Designing a minibinder against a Paenibacillus tetratricopeptide repeat protein

An acidic surface poses a problem of water. Carboxylates are well solvated, and a binder that covers them must replace the hydrogen bonds they give up. The site on this tetratricopeptide repeat protein from Paenibacillus mixed many aspartates and glutamates with a few aromatic, aliphatic and basic side chains, spread over helices and loops.

Target sequence: MLRKDYLLSMMEELTSAVASVLGLRRENKHVEALKQLDELLNKQFRLRSDLLRRLPPEQIIELFRMGPGMEADELQQVARILEEEAVIYMETSRLDEGIRILMKSLHLYLYSDLNGATRDLQVLPERIACIVKLLHEYELSPETSKLLAVHYERENRLDQAADVWFGLAWEQPELRSEAETFYSQLLDKTDAELERGGISRQEIIEGLSEITQLHERK

Starting binder sequence: MTEEELEAVLRELVEAARRGDEEEMERILSALSDEDRAGLYIVAVFAEGNDDIAFRAMDAIRKIQRRKDPKAFRRLLFRLPELKRQKLQ

All structures were computed, and every statement about binding came from a predicted assessment of the interface, with nothing measured. Each step made one mutation in the working design, the best variant up to that point, and was compared with it. The helical binder had 89 residues, and every target residue named here has a number above 89.

Step 1. R74->K changed an arginine in binder helix 5 that lay against target F166 and formed salt bridges with E206 and E210. The variant was predicted to bind worse and was set aside. It could not be placed reliably on the target, so its contacts were unknown. Since lysine kept the charge, arginine's reach or its broad guanidinium group probably mattered.

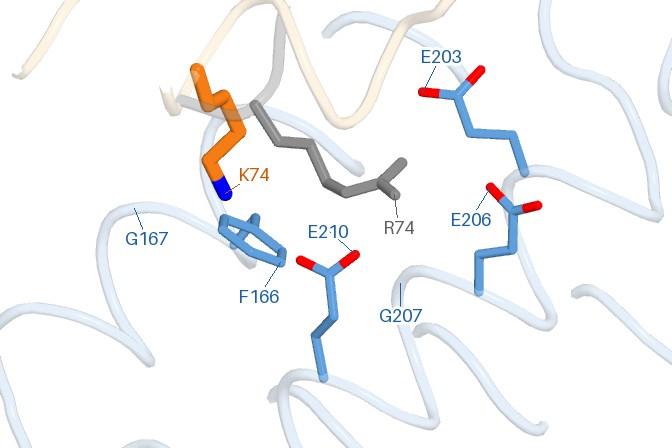
R74->K laid onto the earlier design's pose, with the old side chain gray, the new one orange, and target residues including F166, E206 and E210 blue. In every panel, a dashed line is a polar contact in that particular model; the text follows the consensus of the predictions, so the two can differ.

Step 2. R74->H put histidine in place of the same arginine, beside target F166, E206 and E210. This ranked far lower, and R74 stayed. Again no trustworthy pose emerged. Histidine is shorter than lysine and mostly neutral, so the two results suggested a need for both length and charge.

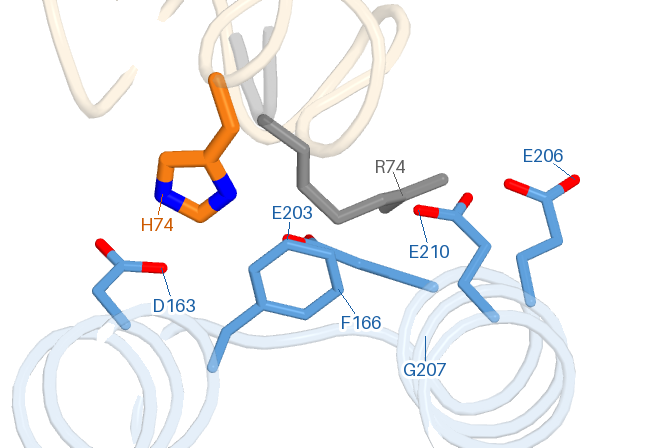
R74->H laid onto the earlier design's pose, near target F166, E206 and E210.

Step 3. D34->A removed a carboxylate from binder helix 3, where it had no steady contact with the target. The mutation was expected to enhance affinity greatly and entered the working design. A34 made no steady contact either. Elsewhere, binder L77 met target F166, P81 met E139, and Q89 gained a backbone hydrogen bond to R100, while R85 lost its salt bridge with E139. No direct contact explained the gain, although alanine may have stabilized the helix or eased repulsion from the acidic target.

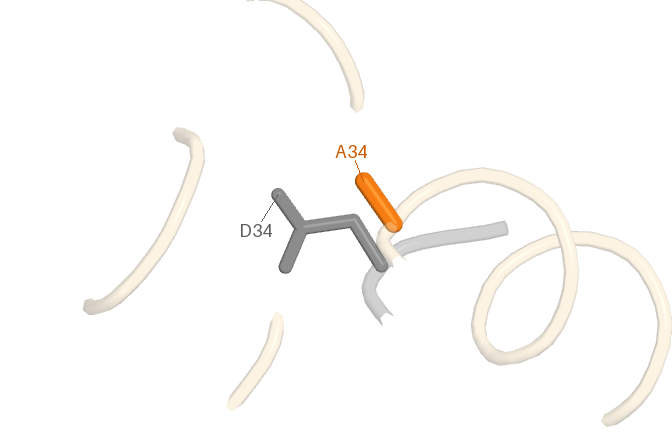
D34->A, with no target residue close enough to be drawn.

Step 4. R85->K exchanged a helix 5 arginine that rested on target E139 and paired with E171. Predicted binding was essentially unchanged, so arginine remained. Lysine made both contacts, suggesting that either cation could serve here.

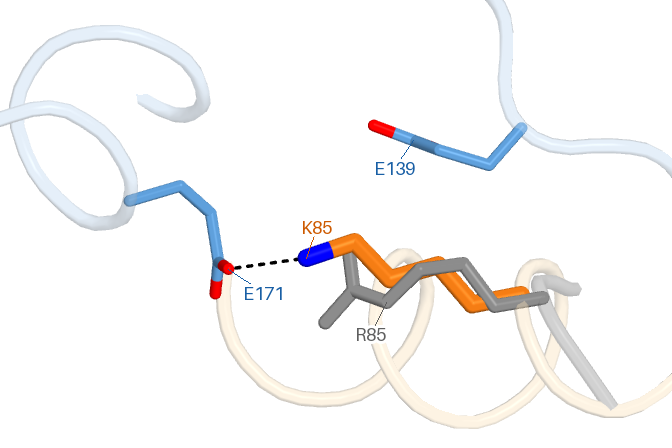
R85->K beside target E139 and E171.

Step 5. F73->H replaced a helix 5 phenyl ring that lay against target D163. The variant was predicted to bind better and became the working design. Histidine kept that contact and added a hydrogen bond to D163, plausibly suiting a carboxylate better than a nonpolar ring had. Binder R85 also regained its salt bridge with E139, while R62 lost one with D163 and P81 left E139.

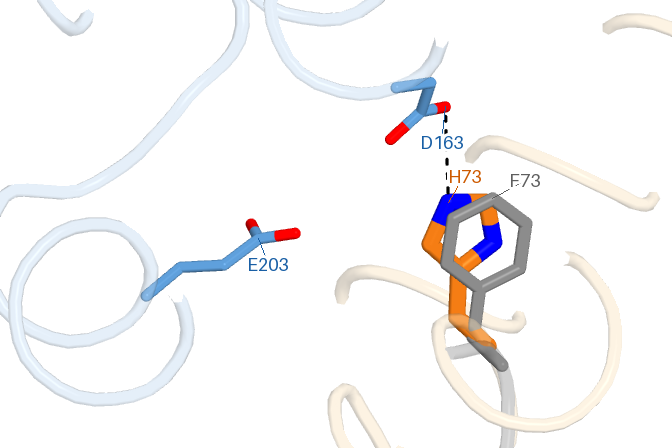
F73->H beside target D163 and E203.

Step 6. F55->K put a charge in binder helix 4, where phenylalanine had leaned on target K133 and H136. Binding was predicted to be severely impaired, and F55 was retained. The variant's placement was uncertain. Lost aromatic packing and repulsion from K133 were both plausible causes, since even an acidic site has locally positive patches.

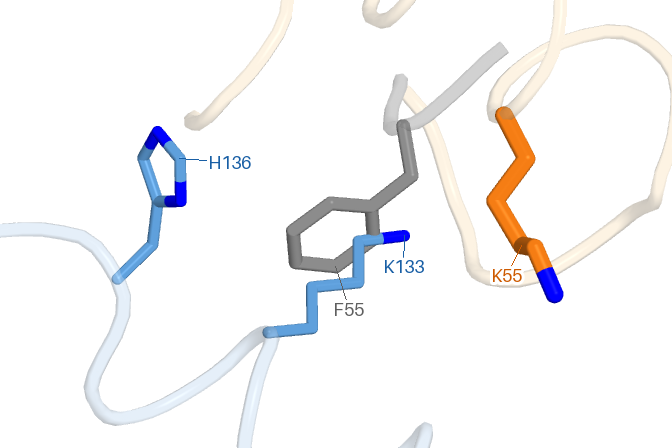
F55->K beside target K133 and H136.

Step 7. P70->K replaced a helix 5 proline that only grazed target E203 and E206. It ranked far lower and was dropped. Lysine lay against E203 without forming a salt bridge, and binder F78 lost contact with target F166. These small changes hardly accounted for the loss; perhaps proline helped set the position of its helix.

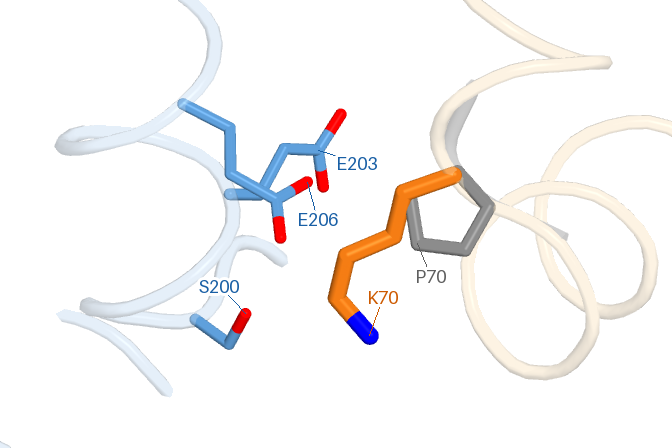
P70->K near target S200, E203 and E206.

Step 8. Q89->G removed the side chain of the binder's last residue, which made backbone hydrogen bonds to target D96 and R100. The ranking held about level, and Q89 stayed. Glycine kept only the bond to D96. Binder R62 gained a salt bridge with D159 and P81 touched E139, while R85 lost its bridge to E139. The glutamine side chain apparently contributed little.

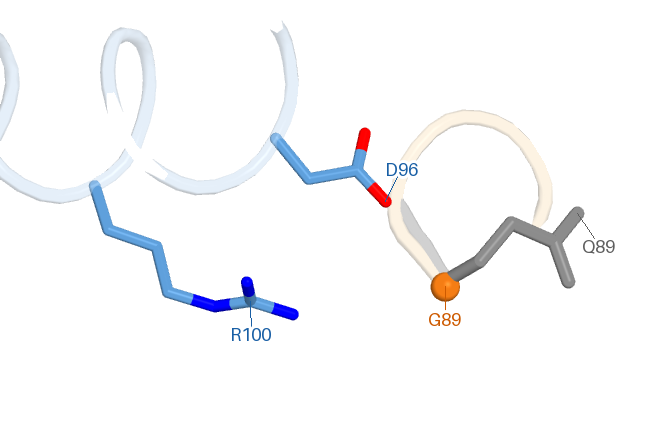
Q89->G beside target D96 and R100.

Step 9. R85->V placed a short, nonpolar residue where arginine now paired with both target E139 and E171. This was expected to reduce affinity and was not kept. Valine still touched E139, as did binder P81, but both salt bridges vanished, along with the backbone hydrogen bonds of Q89. The missing positive charge was the likely cause.

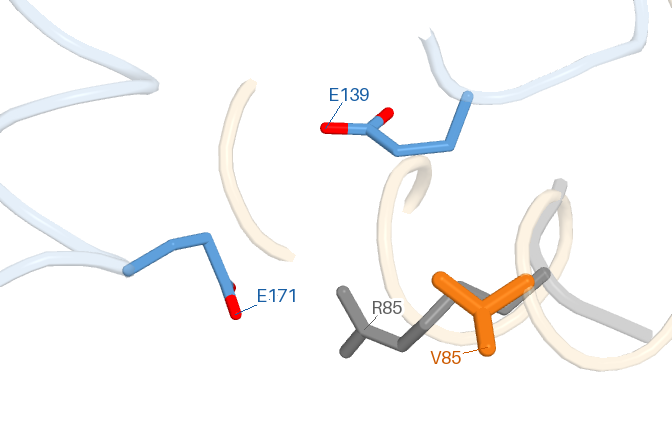
R85->V beside target E139 and E171.

Step 10. R85->K was tried again, now in a design carrying H73, with the arginine bridging target E139 and E171. It ranked about the same, leaving the working design unchanged. Lysine touched E139 but formed a salt bridge only with E171; binder P81 met E139, and F78 left F166. Set beside valine, this suggested that a cation reaching E171 was enough.

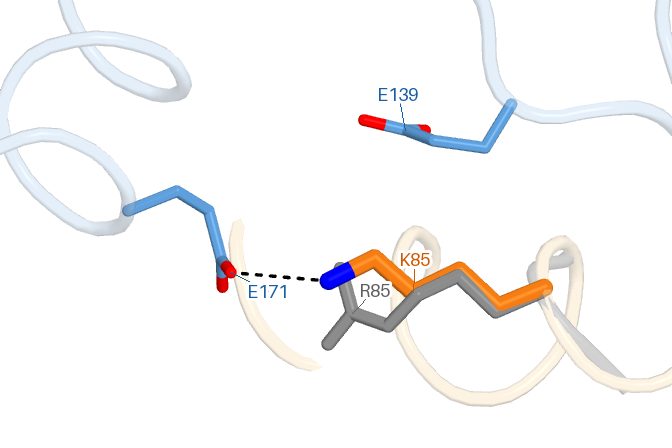
R85->K with target E139 and E171.

Step 11. K84->M altered a helix 5 lysine that ran along target E137, Y138 and E139 and hydrogen-bonded to the backbone of H136. The variant was predicted to bind worse, so lysine remained. Methionine preserved the packing but lost the hydrogen bond, and binder Q89 lost its bond to D96. The lysine's terminal amino group therefore seemed to matter.

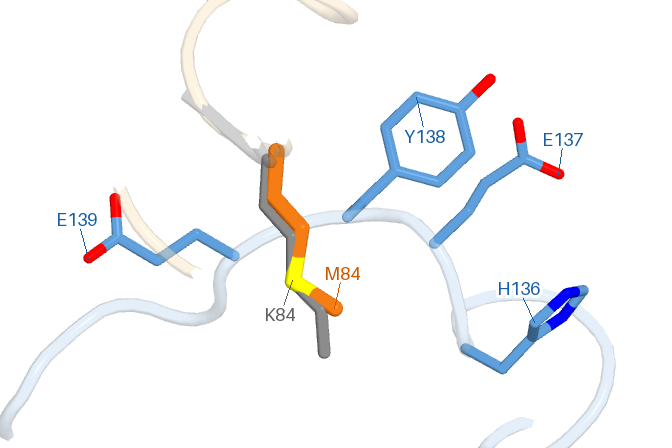
K84->M beside target H136, E137, Y138 and E139.

Step 12. Q89->N shortened the terminal residue, with its backbone hydrogen bonds to target D96 and R100. No real change in affinity was expected, and the mutation was not adopted. Asparagine retained only the bond to R100. Together with glycine, it implied that either bond alone could be spared.

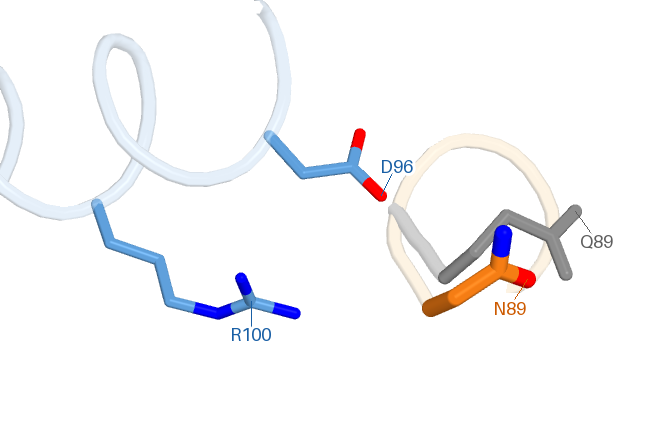
Q89->N beside target D96 and R100.

Step 13. F78->V reduced the size of a helix 5 side chain that contacted target F166 and W170. The mutation was predicted to improve binding and was carried forward. Valine touched only W170, and binder R62 gained a salt bridge with D159. The smaller group may have let the binder settle more comfortably, though the contacts did not establish this.

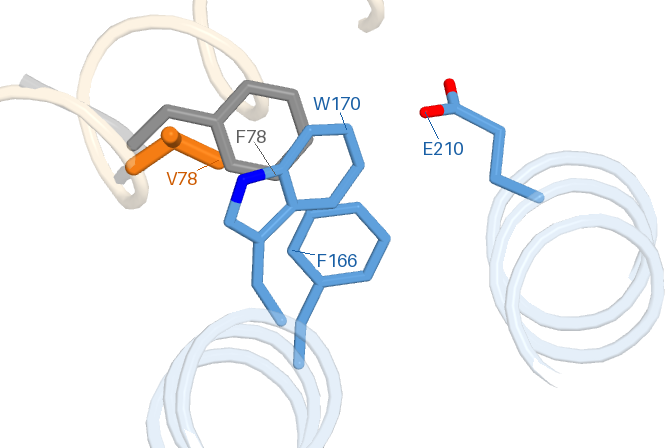
F78->V near target F166, W170 and E210.

Step 14. R66->G removed a helix 4 side chain that formed salt bridges with target D163 and E203 and hydrogen-bonded to the backbone of D159. The variant ranked far lower, and R66 was kept. No reliable arrangement of the complex was obtained. Glycine could supply none of those side-chain interactions and may also have loosened the helix.

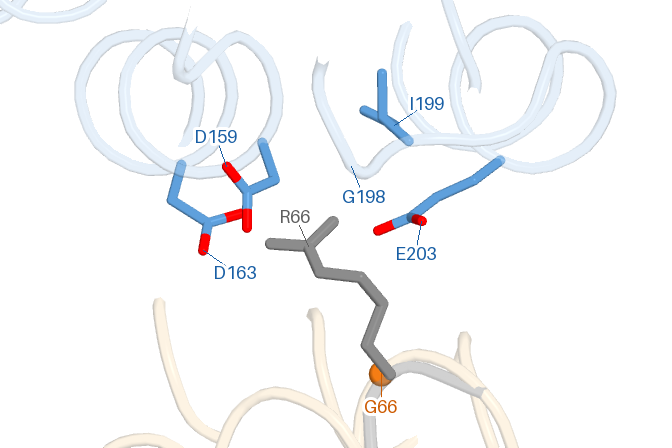
R66->G laid onto the earlier design's pose, near target D159, D163 and E203.

Step 15. K84->L put a branched hydrocarbon in place of the lysine that lined target E137 to E139 and bonded to the H136 backbone. This was expected to reduce affinity sharply and was rejected. Leucine kept the packing but, like methionine, lacked the hydrogen bond. Binder N50 also lost its hydrogen bond to H136, so branching may have disturbed the fit against this loop further.

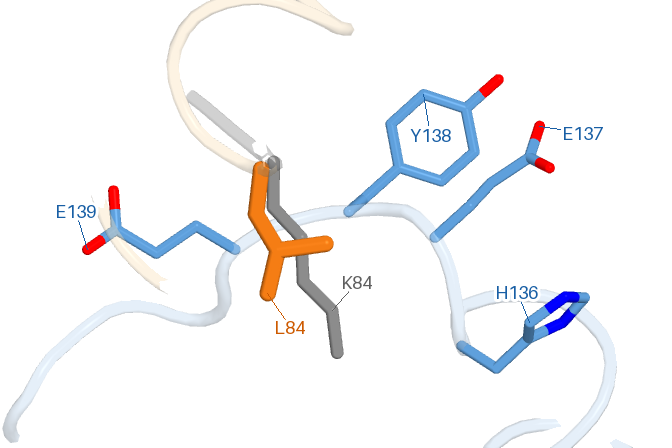
K84->L beside target H136, E137, Y138 and E139.

The best design overall came from step 13 and combined D34->A, F73->H and F78->V. It ranked far higher than the start, and its interface was predicted with confidence.

Final binder sequence: MTEEELEAVLRELVEAARRGDEEEMERILSALSAEDRAGLYIVAVFAEGNDDIAFRAMDAIRKIQRRKDPKAHRRLLVRLPELKRQKLQ

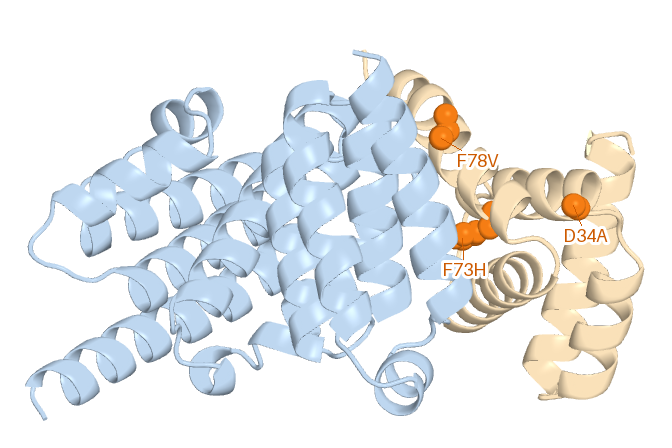
The whole final complex, with the target pale blue, the binder pale orange, and side chains that differ from the start shown as orange spheres.

The predictions favored a binder that met the target's carboxylates with long cations from helices 4 and 5: arginine at 66 for D163 and E203, arginine at 74 for E206 and E210, and either arginine or lysine at 85 for E171. They also favored hydrogen bond donors, with histidine at 73 facing D163 and lysine at 84 reaching the H136 backbone. Nonpolar residues suited other places, namely phenylalanine at 55 against K133 and H136, and valine at 78 against W170. Alanine at 34 and proline at 70 were preferred despite little or no contact, while position 89 was tolerant. The changes to avoid, by these predictions, were shortening R66 or R74, making 84 or 85 nonpolar, and adding lysine at 55 or 70.